# Mutating a minibinder against the ribonuclease P protein component

The target is the ribonuclease P protein component from Gammaproteobacteria.

Target sequence: MKQAFGKSLRLLCSRDFQTVFDDAPFRASHQLFLILSRPNQLPHPRLGLVIAKKHVSLAVQRNRIKRLVREQFRLQQQELAGLDVIVLSRKGVADLENAEFVAQFRQQLQRILKKARQREASSNADTAQTTARQA

Starting binder: QEIDEDGLTKEDRRTIRQSKRLLRAIEEGDVEEAIRIVKKFDVPFDGSEALEEAIEFLKSLAQ

All structures and binding outcomes here are computer predictions, not measurements.

## P44D

P44, in the binder's strand, rests against the target's I51 and A52. Provided P44D is present, the binder's predicted hold tightens, and this variant becomes the working design.

D44 makes a backbone hydrogen bond with the target's I51 and salt bridges to its R62 and K66. Both changes probably help: aspartate has the backbone NH that proline lacks, and its charge complements a basic patch.

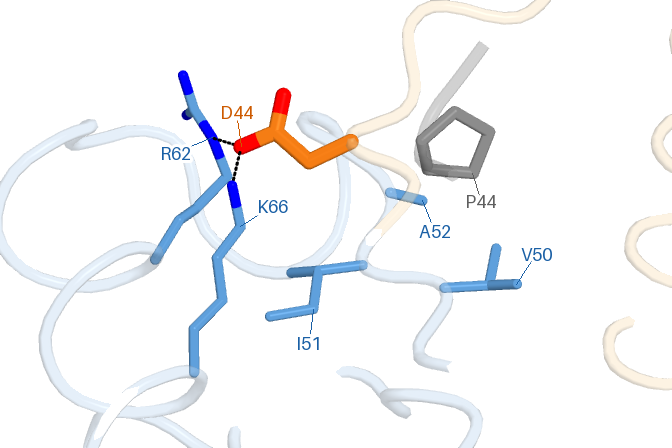
P44D near the target's I51, R62 and K66, with the old side chain gray, the new one orange and target residues blue. These views use one predicted model apiece and draw its polar contacts as dashes; the text goes by what most predictions agree on, which may be fewer bonds.

## E11D/D44S

E11, in the binder's first helix, forms a salt bridge with the target's K54 and a hydrogen bond with H55. D44 holds the salt bridges just described. Compared with the working design, this variant shows a loss of predicted affinity and is dropped.

D11 keeps both interactions. S44 keeps the backbone bond but loses both salt bridges, the likelier explanation, although neither mutation is tested alone.

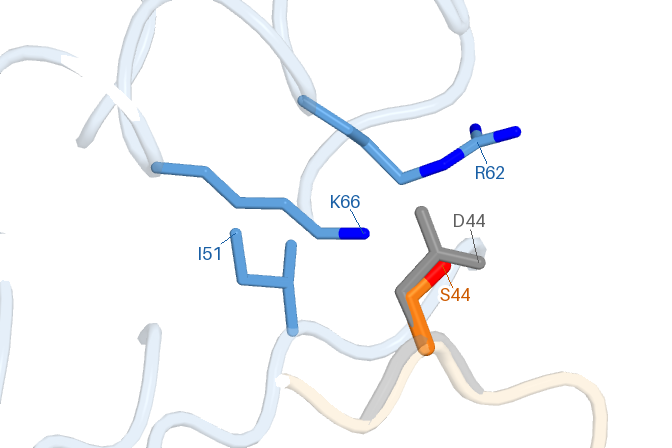
D44S with the target's I51, R62 and K66.

## D6Q/F45D

The binder's loop residue D6 forms a salt bridge with the target's R27, while F45, in the strand, packs against the target's F17 and V50. It seems that D6Q/F45D is highly unfavorable to predicted binding, so it is discarded.

The binder shifts position. Q6 loses the salt bridge, and D45 touches F17 but not V50. Placing a charge against a hydrophobic surface is probably costly, though both mutations may contribute.

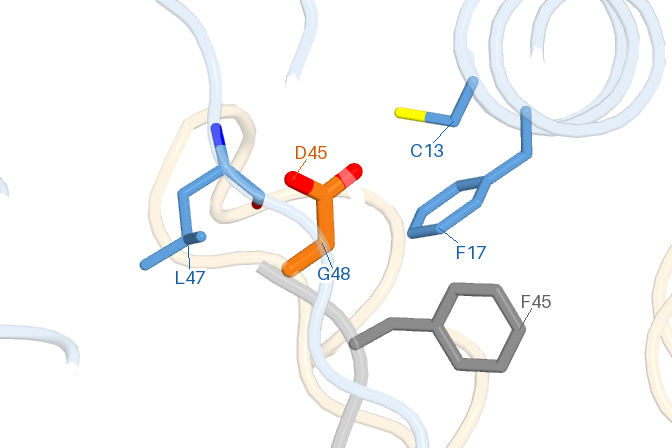
F45D near the target's F17, L47 and G48, with the old binder superposed on the new pose.

## T9Y/S48I

Both are binder loop residues. T9 grazes the target's R90, while S48 touches the target's C13 and shares a backbone hydrogen bond with L12. The predicted effect on binding is strongly detrimental, and the working design stays.

Y9 packs against R90, but I48 has no lasting target contact, and the binder's L51 loses the target's S14. A branched hydrophobic side chain may distort the loop at 48, although T9Y cannot be cleared of blame.

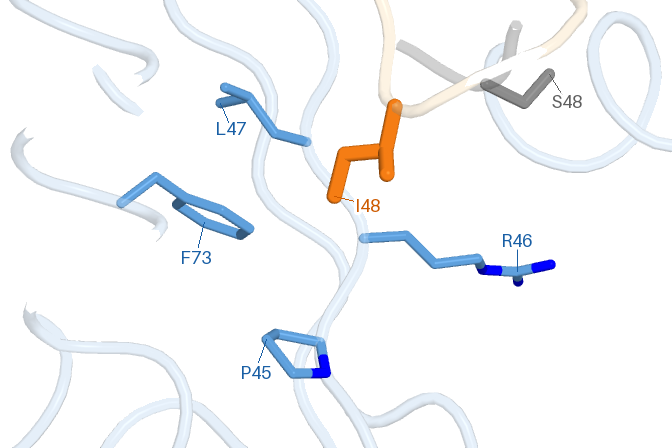
S48I with the target's P45, R46, L47 and F73, the old binder overlaid on the new pose.

## L8V/D46E

The binder's loop residue L8 touches the target's L34. D46, in the strand, pairs backbones with the target's L49, lies against K66 and forms a salt bridge with R70. When L8V/D46E is introduced, predicted binding holds steady, and neither mutation is kept.

V8 still touches L34. E46 loses K66 but retains the backbone bond and salt bridge, so conserving each residue's chemistry appears sufficient.

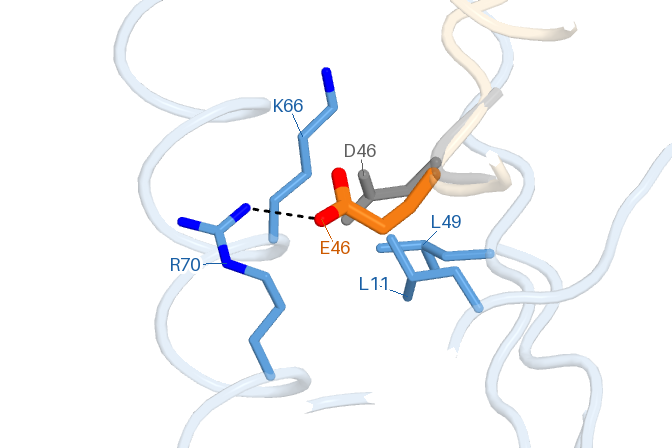
D46E with the target's L11, L49, K66 and R70.

## E11K/D44P

The binder's E11 engages the target's K54 and H55, and D44 engages its I51, R62 and K66. Once E11K/D44P is introduced, the modelled interaction weakens sharply, and the variant is set aside.

K11 makes no stable contact, plausibly repelled by K54. P44 gives up the backbone bond and salt bridges, and the binder's neighboring D42 and V43 lose contacts too. Proline has already proved less favorable in the predictions, and the charge reversal probably adds to the loss.

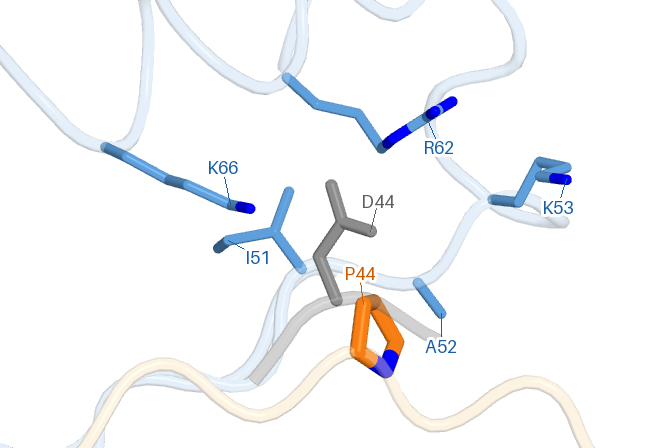
D44P with the target's I51, A52, K53, R62 and K66.

## D6N

Besides its salt bridge, the binder's D6 has a backbone hydrogen bond to the target's R27. With D6N present, the predicted hold stays about the same, and D6 is retained.

N6 keeps the backbone bond and trades the salt bridge for another hydrogen bond. The charge seems dispensable, which points toward F45D in the earlier D6Q/F45D result, though glutamine is not asparagine.

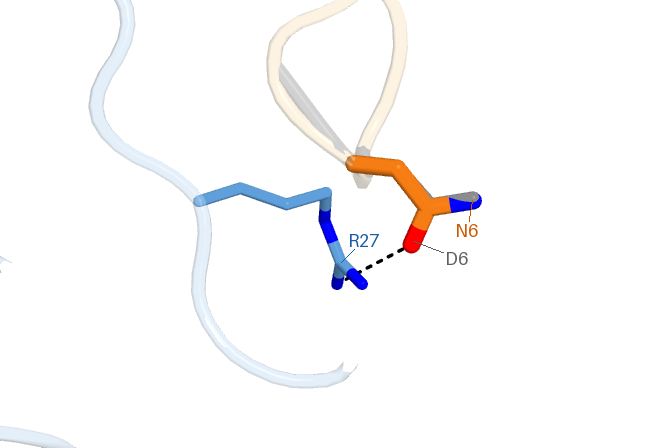
D6N beside the target's R27.

## I3E

I3, in the binder's opening loop, only brushes the target's S29. Relative to the working design, I3E shows essentially no change in predicted affinity and is not adopted.

E3 gains a hydrogen bond to S29 and a salt bridge to the target's R90. The contacts do not explain the flat result, though ordering a flexible terminus may offset their benefit.

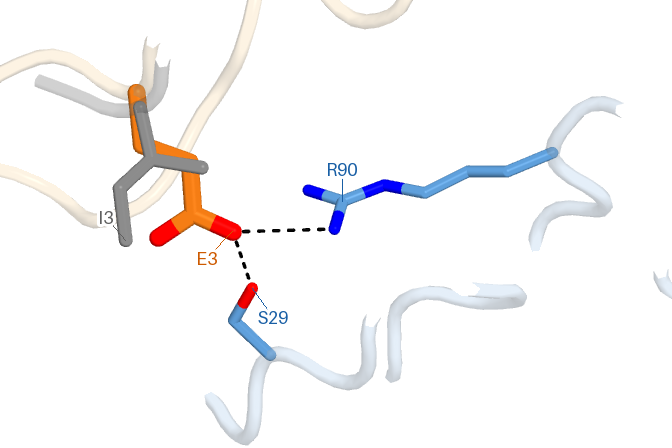
I3E with the target's S29 and R90.

## F45I/S48N

The binder's F45 lies against the target's F17 and V50, and S48 meets its L12 and C13. It seems that F45I/S48N is favorable to predicted binding. This variant, which also carries P44D, becomes the working design.

I45 keeps hydrophobic contact with F17 but not V50. N48 preserves the backbone bond to L12 and now packs against the target's L11, L12 and C13. That broader fit may explain the gain, but neither mutation is isolated.

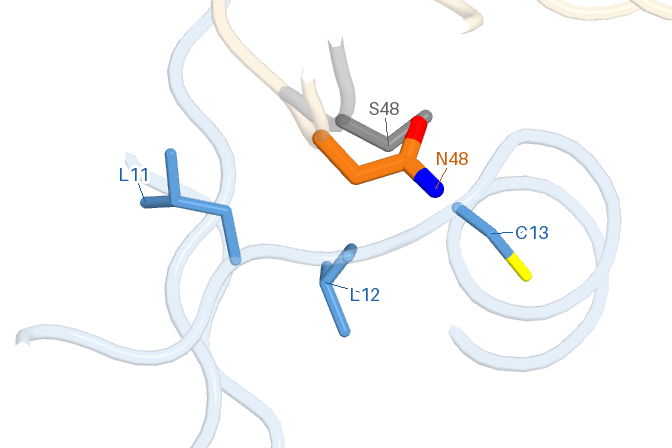
S48N with the target's L11, L12 and C13.

## R14Y

R14, in the binder's first helix, sits near the like charge of the target's K54. The predicted effect of R14Y is neutral, so R14 stays.

Y14 removes the charge but finds no consistent partner. Any repulsion was presumably weak, perhaps because long side chains can turn away into water.

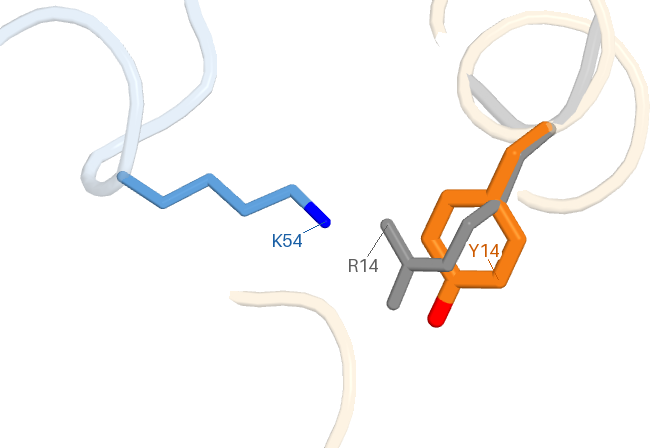
R14Y near the target's K54.

## E11D/L23E

On the binder's first helix, E11 contacts the target's K54 and H55, and L23 packs against its S14, F17 and Q18. When E11D/L23E is introduced, predicted binding declines steeply, and the working design stands.

D11 keeps its polar interactions but no longer packs against H55. E23 loses Q18 and puts a charge beside F17, while the binder's E27 gains a salt bridge to the target's R15. Losing leucine from a hydrophobic contact is the probable cause, although E11D may contribute.

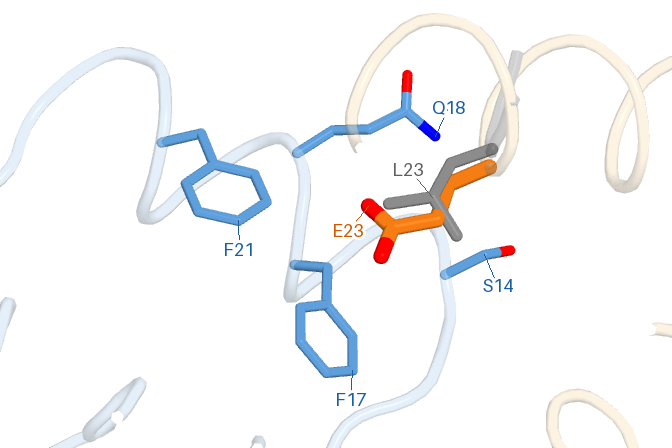
L23E with the target's S14, F17, Q18 and F21.

## I45M

The binder's I45 rests on the target's F17. Once I45M is introduced, the modelled interaction persists largely unaltered, and I45 is kept.

M45 also packs against F17. Since phenylalanine, isoleucine and methionine are all accommodated, hydrophobic character seems to matter more here than exact shape.

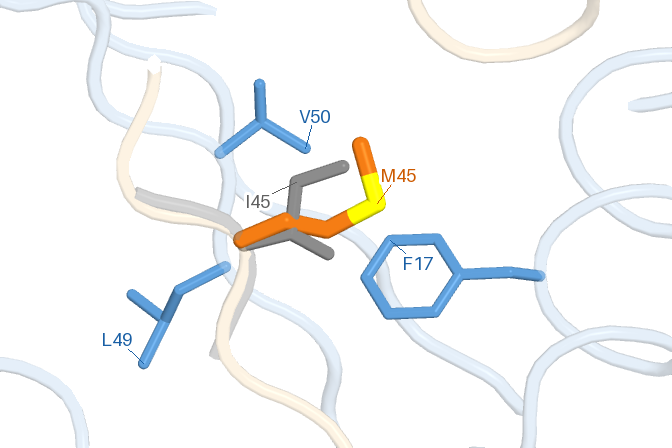
I45M with the target's F17, L49 and V50.

## D46E/N48D

The binder's D46 contacts the target's L49, K66 and R70, and N48 covers its L11, L12 and C13. With D46E/N48D present, the predicted hold is about the same, and the variant is not carried forward.

E46 keeps all three partners. D48 loses L11 but retains the backbone bond to L12, which suggests that a small polar side chain suffices and that the L11 contact is not essential.

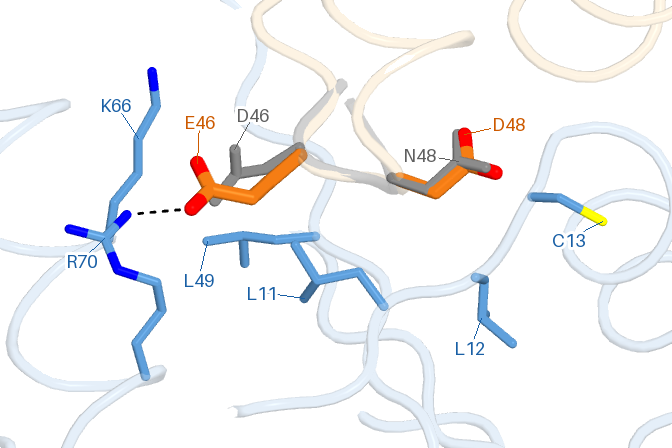
D46E/N48D with the target's L11, L12, C13, L49, K66 and R70.

## D42E/E52S

D42, just before the binder's strand, makes a backbone hydrogen bond and a salt bridge with the target's K53. E52, in the binder's third helix, pairs with the target's R70. This variant shows no clear change in predicted affinity, leaving the working design as it is.

E42 preserves both interactions, whereas S52 loses contact. The E52 salt bridge may be expendable because the binder's D46 also pairs with R70.

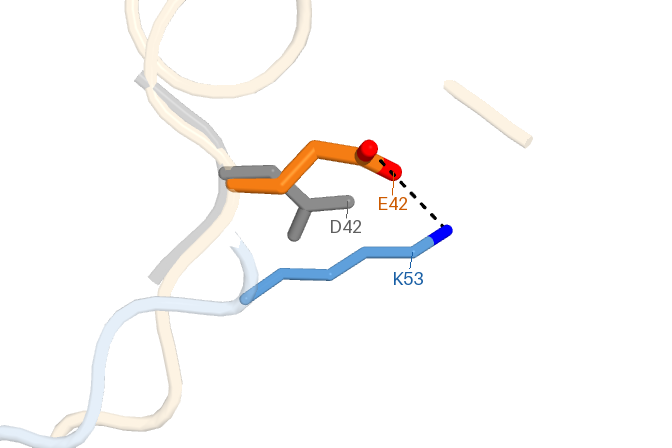
D42E beside the target's K53.

## R24A

R24, in the binder's first helix, makes only glancing contact with the target's Q18. R24A seems inconsequential for predicted binding and is not kept.

A24 is just as marginal to the interface, so the long side chain was probably contributing little.

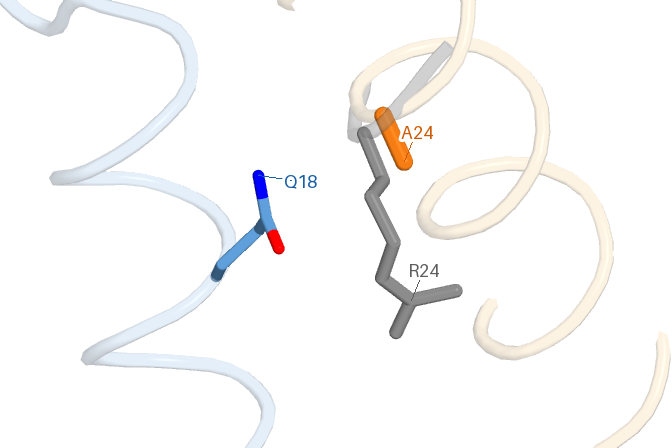
R24A near the target's Q18.

## I16N

I16, in the binder's first helix, packs against the target's F21 and L88. The predicted effect of I16N is detrimental, so I16 remains.

N16 touches F21 but loses L88, and the binder's E11 stops packing against the target's H55. A polar amide is probably a poor match for this nonpolar surface.

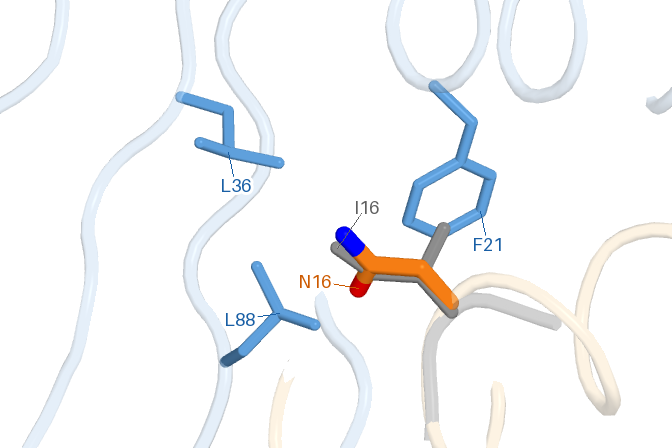
I16N with the target's F21, L36 and L88.

## The resulting design

The best design overall carries P44D/F45I/S48N. It is predicted to bind far better than the starting binder, and its interface is modelled with confidence.

Final binder: QEIDEDGLTKEDRRTIRQSKRLLRAIEEGDVEEAIRIVKKFDVDIDGNEALEEAIEFLKSLAQ

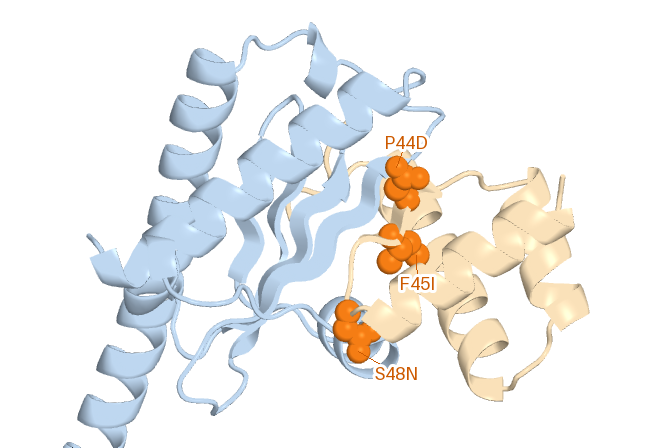
The final complex, with the target pale blue, the binder pale orange and the side chains that differ from the start as orange spheres.

## What this target wants from a binder

The predictions favor backbone pairing between binder residues 42, 44 and 46 and the target's K53, I51 and L49, with acidic side chains facing the nearby basic residues. Aspartate at 44, reaching the target's R62 and K66, is the clearest single gain. Either acid appears acceptable at 42 and 46. At 48, small polar residues preserve the backbone bond to the target's L12.

They also favor hydrophobic binder residues at 16, 23 and 45, covering the target's F17, F21 and L88, and glutamate at 11 beside its K54 and H55. Peripheral positions 3, 6, 14, 24 and 52 tolerate the changes tried in the neutral variants, and an extra salt bridge there need not help.

The predictions argue against proline at 44 and a polar residue at 16. On the less direct evidence of paired mutations, they also disfavor acids at 23 or 45, lysine at 11, serine at 44 and isoleucine at 48.